The target is the HTH araC/xylS-type domain-containing protein from Verrucomicrobiota bacterium, and the binder is a nanobody.

Target sequence: MFKKATGISFIDYLSRARVEKSQTLLLNPNSRISEAAFASGFHSMTNFNRAFRRIVGRSPTQFRELLPKLRRSGRNGQ

Starting nanobody, with both chains numbered sequentially as shown: QVQLVESGGGLVQVGGSLRLSCVVSGSFFSFNSVGWYRQAPGKRREMVADIFILDITDYAGSVKGRFTISRDNAKKTSYLQMNNVKPEDTGVYYCRLIDGGSYWGQGTQVTVSS

Modelled complex:
């Protein structure tokens, strides 16, 4: 039912939604990457990093480096 | 099943413009990264441009300022606008969808002539 309507499993859909939320949170240059992962519903950085690379094609750190640079001090994801 | 179909390739004069399209079927599309890659004969396939969700983009240095990637989620289509083309832009252009791995189209030839 769900897979037929969307073309993907429910579990895959949830992973994509969580990764989408994490990308939005990473727009804030002051947020830590781990905080974005946790707030998006991931419980381990290993699972987060794997899902993010699978869906986005870049690591969370690489993706953040693509965002408009801000001249304010901020954390780079640690 | 995911399928990608590129179109819009052809012959273009140096300094001219060309717009490529990639229609995607069999995916959600709006949650996927989409990209354009190119390959000249005898060379490796190289990244040209990627577009992520929220329309975050990345470009190869050689095309930045000249090419623009965009997407229309309602049409499940990605576009590559190529402006001020140069001879080194000649090659086969491939659309790429990231969905647990890479899905590629068959490619569309772009030839830049003087």
């Amino acid at each position: 039912m769900f897979k037929k309507a969307t073309g993907i499993s429910f579990i895959d859909y949830l992973s994509r939604a969580r990764v989408e939320k994490s990308q939005t949170l990473l727009l804030n240059p002051n947020s830590r990457i781990s905080e974005a992962a946790f707030a998006s519903g991931f419980h381990s950085m290993t699972n987060f990093n794997r899902a993010f690379r699978r869906i986005v094609g870049r690591s969370p750190t690489q993706f953040r480096e693509l965002l408009p640079k801000l001249r304010r001090s901020g954390r780079n994801g640690q | 099943q995911v399928q990608l179909v590129e179109s819009g390739g052809g012959l273009v004069q140096v300094g001219g413009s060309l717009r490529l399209s990639c229609v995607v079927s069999g995916s959600f599309f709006s949650f996927n990264s989409v990209g354009w890659y190119r390959q000249a004969p005898g060379k490796r396939r190289e990244m040209v441009a990627d577009i992520f969700i929220l329309d975050i983009t990345d470009y190869a240095g050689s095309v930045k300022g000249r090419f623009t990637i965009s997407r229309d989620n309602a049409k499940k289509t990605s576009y590559l606008q190529m402006n001020n083309v140069k001879p080194e832009d000649t090659g086969v252009y491939y659309c790429r969808l990231i969905d647990g791995g890479s899905y590629w189209g068959q490619g569309t030839q772009v030839t830049v002539s003087s």

Every structure and every outcome described here is computed; nothing about binding has been measured.

The first candidate carries I56T + T57M, two neighboring edits in the binder's second CDR loop. The I56T + T57M variant's predicted affinity for the target decreases. In the working design, I56 lies against target residues F63 and L67, a greasy patch, while T57 only grazes target L66. With both edits in place, the model no longer settles on a reliable binding arrangement, so there are no new contacts to compare. One plausible reason is that threonine is smaller and more polar than isoleucine, and so a poorer partner for F63 and L67. The edits arrive together, though, and T57M may share the blame. Neither is carried forward.

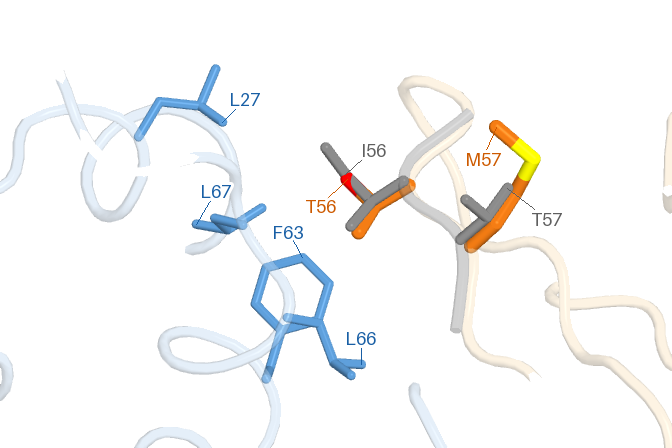
I56T + T57M with target residues L27, F63, L66 and L67; the old side chains are gray, the new ones orange and the target's residues blue. These views use one predicted model apiece and draw its polar contacts as dashes; the discussion ignores those that don't recur across predictions.

The next candidate is D58L, also in the second CDR loop. If D58L is made, the binder is expected to bind the target worse. D58 does two jobs in the working design: its negative charge forms a salt bridge with target R58, and it also rests against target L66. Leucine could in principle keep the second job, but it has no charge to offer the arginine. That loss probably matters most here, although the variant's pose is too uncertain to show what leucine does instead. The working design keeps D58.

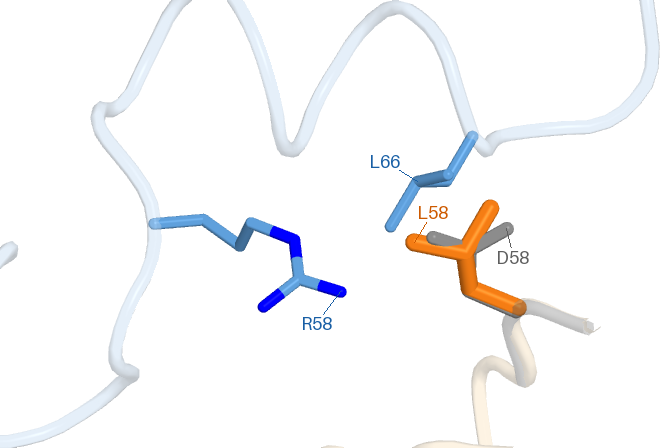
D58L, laid onto the earlier design's pose, with target residues R58 and L66.

Consider D99Q, in the binder's third CDR loop. Relative to the working design, the predicted affinity of this candidate for the target is raised. At first sight that is surprising, because D99 makes a salt bridge with target R16, and the neutral Q99 has only a slight contact with target I55. But the whole pose shifts. Binder F29 now packs against target I8 and R16, and binder I53 reaches target F63, while F28 loses target T6 and F31 loses target E20. The new contacts made by F29 and I53 may outweigh the lost charge pair, but the contact list alone cannot prove it. D99Q joins the working design.

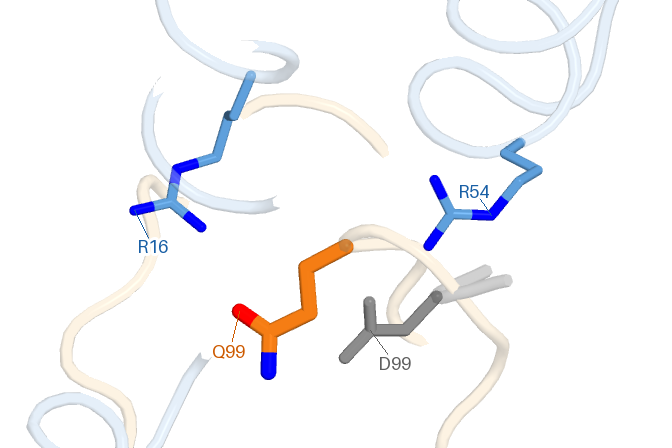
D99Q with target residues R16 and R54.

The following candidate combines F52Y in the second CDR loop with G101A in the third. When F52Y + G101A is modeled, the complex with the target is predicted to be strongly destabilized. F52 sits in the middle of the interface, touching target V56, R58, F63 and L66. G101 is much less involved, with only a light contact to target R54. Tyrosine is phenylalanine plus a hydroxyl, and that extra polar group may be unwelcome among V56, F63 and L66. Alanine's added methyl could equally be the problem, and this pair of edits cannot separate the two. No dependable pose emerges, and both positions stay as they are.

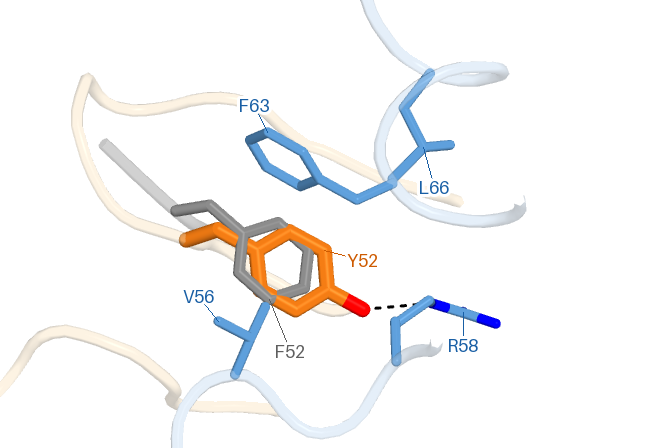
F52Y with target residues V56, R58, F63 and L66.

Now a gentle edit, I53V, in the second CDR loop. The I53V variant's affinity for the target is predicted to be maintained. I53 touches target Q23 and F63; V53 keeps Q23 but gives up F63. Valine is one carbon shorter than isoleucine, which probably accounts for the lost contact. The prediction suggests that the I53 contact with F63 contributes little by itself in this design. With no gain to bank, the working design keeps isoleucine.

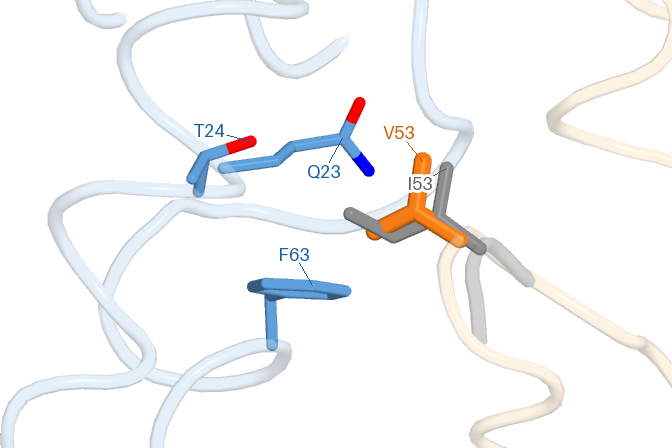
I53V with target residues Q23, T24 and F63.

Next door is L54W, again in the second CDR loop. If L54W is made, the binder is predicted to bind the target much better. L54 touches a single target residue, L27. W54 covers four: Q23, T24, L27 and L67. The pose shifts to accommodate it, and there is a price, since binder F52 loses target F63 and binder I53 loses target Q23. The likely explanation is size: tryptophan's broad aromatic surface spans a stretch of the target that leucine touches at only one point. L54W is carried forward.

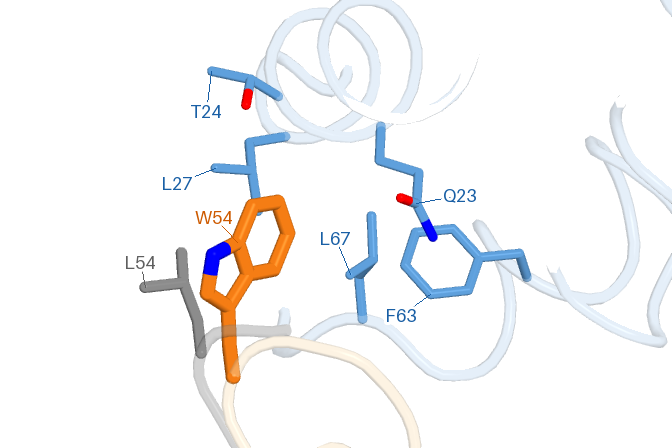
L54W with target residues Q23, T24, L27, F63 and L67.

Consider S30Y, in the first CDR loop. Relative to the working design, this candidate's predicted affinity for the target is neither raised nor lowered. S30 has only a faint contact with target R16, whereas Y30 packs against both R16 and target Y13. Binder F52 also regains target F63. Against that, binder F29 loses its own contact with R16. A larger aromatic side chain does find more to touch here, but it may partly be replacing a neighbor's contact instead of adding to it. Serine stays.

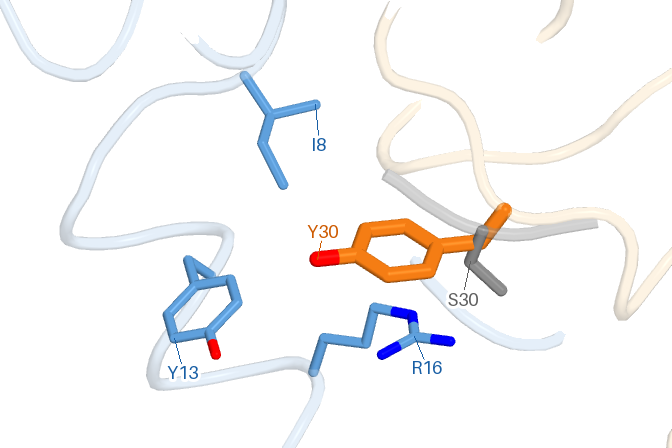
S30Y with target residues I8, Y13 and R16.

The next candidate is N32L, also in the first CDR loop. When N32L is modeled, the complex with the target is predicted to be strongly destabilized. N32 has only a light touch on target E20, and L32 has no lasting contact with the target at all. Farther away, binder G100 loses a hydrogen bond between its backbone and that of target R54. That distant loss may be the more costly one, since so little changes at position 32 itself. Still, these contacts do not fully explain so large a drop. The working design keeps N32.

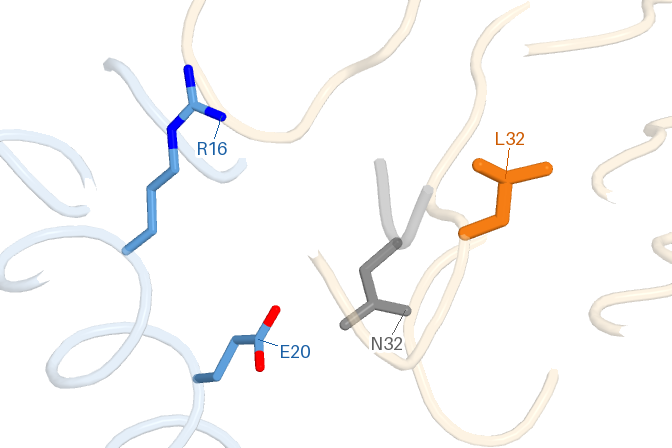
N32L with target residues R16 and E20.

Another pair follows: I56G in the second CDR loop and G100K in the third. The I56G + G100K variant's affinity for the target is predicted to decrease sharply. I56 now packs against target F63, L66 and L67, and G100 holds target R54 through backbone hydrogen bonds. Glycine has no side chain to fill the place of isoleucine, so I56G very likely removes the greasy contact altogether. G100K meanwhile brings a positive charge close to the positively charged R54, which could also hurt. The model finds no trustworthy pose, and the damage cannot be divided between the edits. Both are dropped.

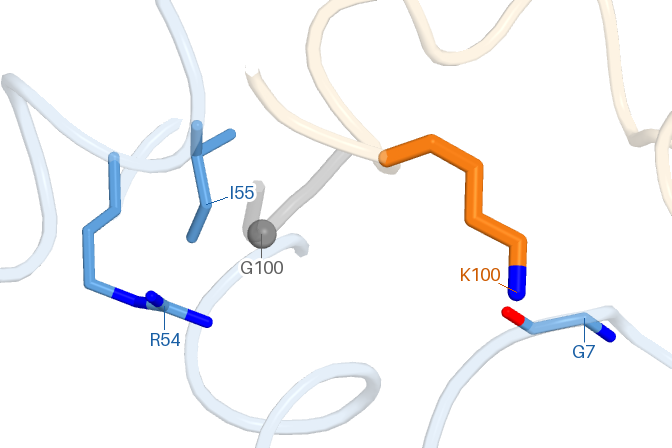
G100K, laid onto the earlier design's pose, with target residues G7, R54 and I55.

The next candidate joins F31L in the first CDR loop to I98W in the third. If F31L + I98W is made, the binder is predicted to bind the target better. Position 31 has no lasting contact with the target before or after. I98 packs against target I55, V56 and G57; W98 keeps V56 and G57 but lets go of I55. Other changes appear elsewhere: binder F28 packs on target Y13, the backbone of binder S30 hydrogen-bonds to target R16, and binder W54 reaches target F63. These additions may explain the gain better than the direct contacts of W98 do. Because the edits were modeled together, neither can claim the credit. Both are carried forward.

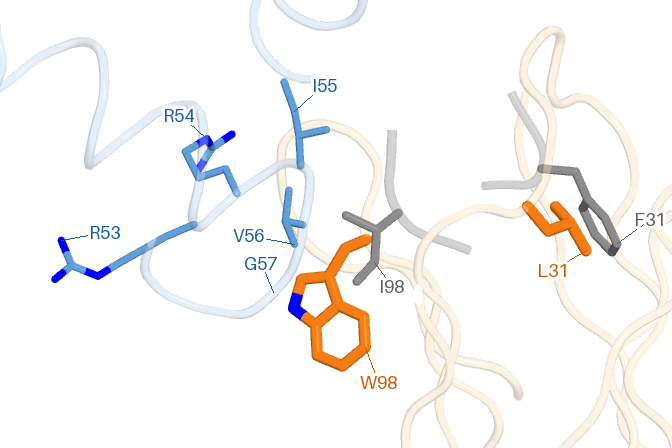
F31L + I98W with target residues R53, R54, I55, V56 and G57.

Consider N32L again, now in the updated working design. Relative to that design, the predicted affinity of this candidate for the target is neither raised nor lowered. N32 now hydrogen-bonds to target E20. L32 cannot do that with its side chain, but it packs against both E20 and target R16, and this contact probably makes up for the lost bond. The same edit was predicted to be very harmful in the earlier design, where leucine found no lasting contact. An edit's effect depends on the design around it. N32 is retained.

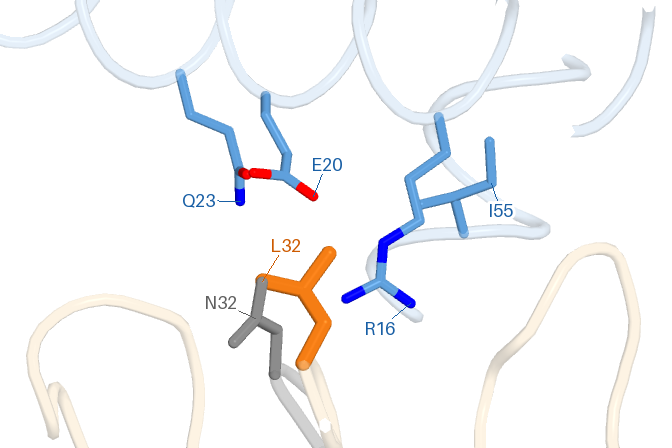
N32L with target residues R16, E20, Q23 and I55.

S30Y also returns in the updated design. When S30Y is modeled, the predicted stability of the complex with the target is unaffected. This time the residue at position 30 starts with a hydrogen bond from its backbone to target R16, and Y30 loses it without gaining any lasting contact. The unchanged prediction suggests that this bond adds little. In both designs, then, the bulky aromatic is tolerated at position 30 but brings no advantage. Serine stays.

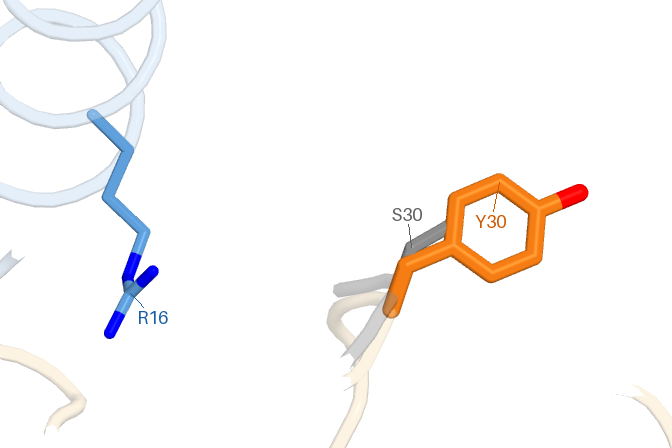
S30Y with target residue R16.

The next candidate pairs S30A in the first CDR loop with D50Y in the second. The S30A + D50Y variant's predicted affinity for the target decreases sharply. S30 holds R16 through its backbone, while D50 forms a salt bridge with target R58. Tyrosine carries no negative charge to answer that arginine, so D50Y is the more likely culprit, especially as losing the S30 contact to tyrosine appeared harmless. S30A was never modeled alone, however, so the inference is not proof. The pose is unreliable, and both original residues remain.

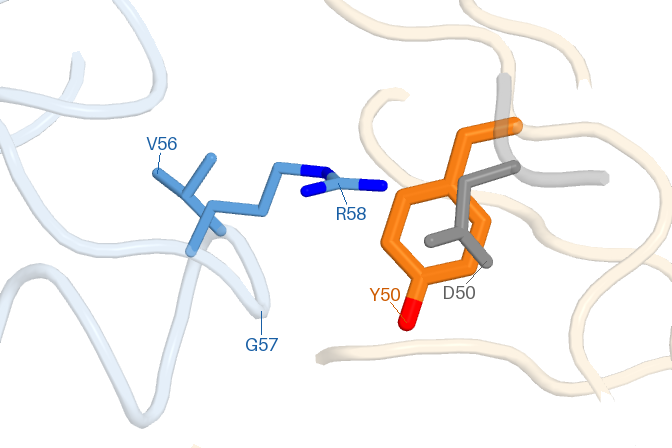
D50Y with target residues V56, G57 and R58.

Now F28P in the first CDR loop comes together with I53H in the second. If F28P + I53H is made, the binder is expected to bind the target worse. F28 packs against target T6 and Y13, but P28 has only a marginal contact with R16. Its neighbor F29 also loses target I8, Y13 and R16. At position 53, histidine exchanges target F63 for target Q23. The broad loss around the first loop probably matters most, since proline lacks the aromatic ring that F28 lays against the target. The effect of I53H cannot be isolated. Neither edit is kept.

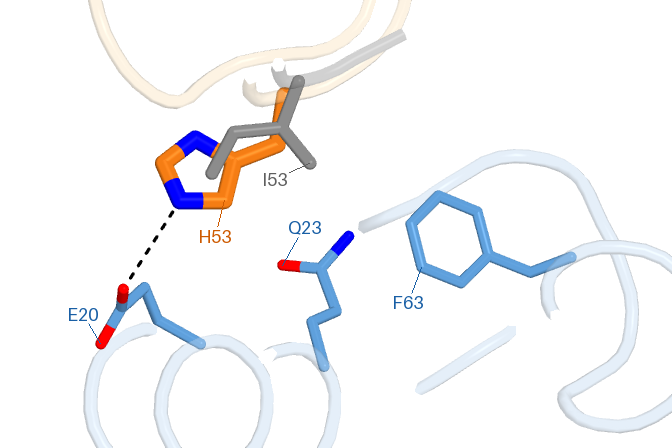
I53H with target residues E20, Q23 and F63.

Consider I56L, in the second CDR loop. Relative to the working design, the predicted affinity of this candidate for the target is neither raised nor lowered. I56 packs against target F63, L66 and L67; L56 keeps F63 and L67 but loses L66, while binder I53 picks up target Q23. Leucine and isoleucine are equally greasy and almost the same size, which is probably why the exchange costs nothing. Isoleucine stays.

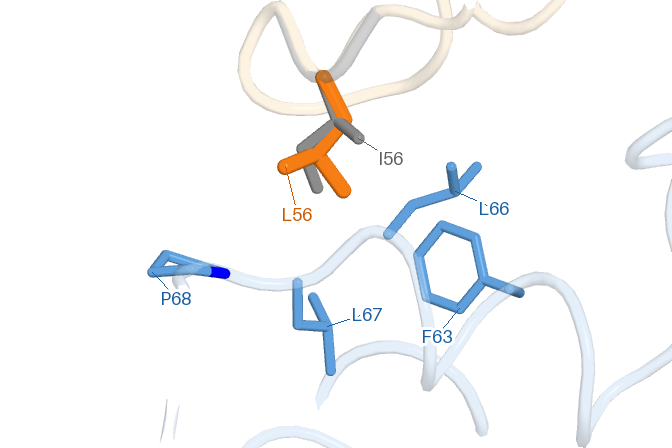
I56L with target residues F63, L66, L67 and P68.

The next candidate, N32D, revisits the first CDR loop. When N32D is modeled, the complex with the target is predicted to be neither stabilized nor destabilized. N32 hydrogen-bonds to target E20. D32 loses that bond and only skims target R16, while binder I53 gains target Q23. Aspartate's negative charge should suit R16 but not E20, so the two effects may roughly cancel. The working design keeps asparagine.

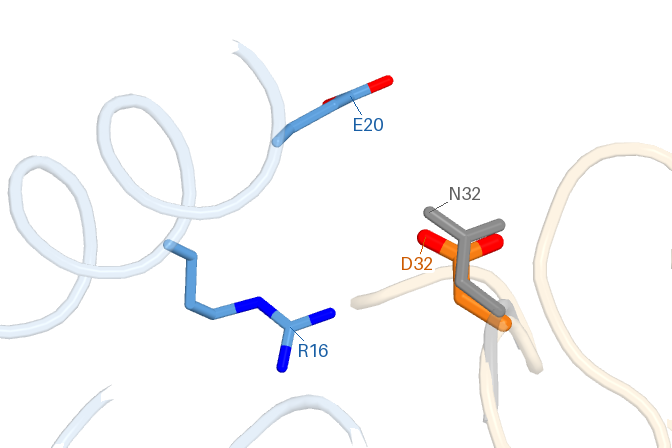
N32D with target residues R16 and E20.

The best design overall is therefore the one carrying D99Q, L54W, F31L and I98W. Its predicted affinity is much higher than the starting nanobody's, and its modeled interface is confident.

Final nanobody: QVQLVESGGGLVQVGGSLRLSCVVSGSFFSLNSVGWYRQAPGKRREMVADIFIWDITDYAGSVKGRFTISRDNAKKTSYLQMNNVKPEDTGVYYCRLWQGGSYWGQGTQVTVSS

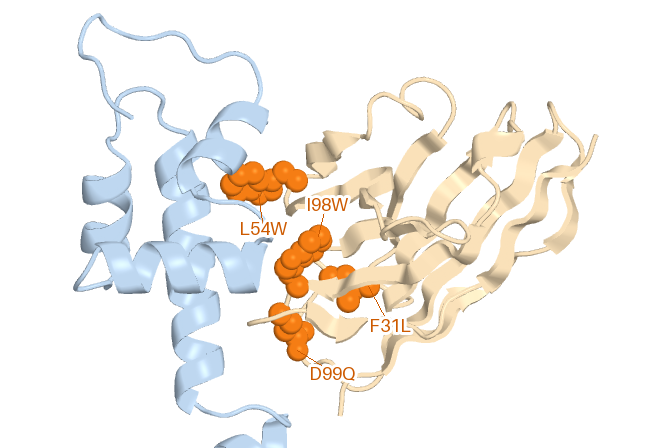
The whole final complex, with the target in pale blue, the binder in pale orange and the side chains that differ from the start shown as orange spheres.

What do the predictions favor against this target? Mostly, a greasy second CDR loop flanked by well-placed negative charges. Position 54 offers the clearest lesson: a large aromatic, tryptophan, is strongly preferred to leucine, and it covers target Q23, T24, L27, F63 and L67. Position 56 appears to want a bulky aliphatic side chain against F63, L66 and L67. Isoleucine and leucine serve equally well, while threonine and glycine appeared only in losing pairs. F52 fills the center, and the one attempt to make it more polar failed alongside a second edit, so phenylalanine is the cautious choice.

Target R58 calls for acid. Replacing D58 with leucine is predicted to weaken binding, and replacing D50 was part of a badly losing pair. Yet a salt bridge is not valuable everywhere: exchanging D99 for neutral glutamine is predicted to help, despite the lost pairing with R16.

In the first loop, the aromatic rings of F28 and F29 cover target T6, I8, Y13 and R16, and proline at position 28 is best avoided, though it was tested only with another edit. Positions 30 and 32 are more forgiving in the later design, but N32L was predicted to be very damaging earlier, so tolerance there depends on context. Position 53 accepts valine without a predicted change.

In the third loop, tryptophan at position 98 belongs to a winning pair, with its own share unknown. The glycines at 100 and 101 meet R54 through their backbones, and both attempts to replace one came in strongly losing pairs, so leaving them alone is the safer course.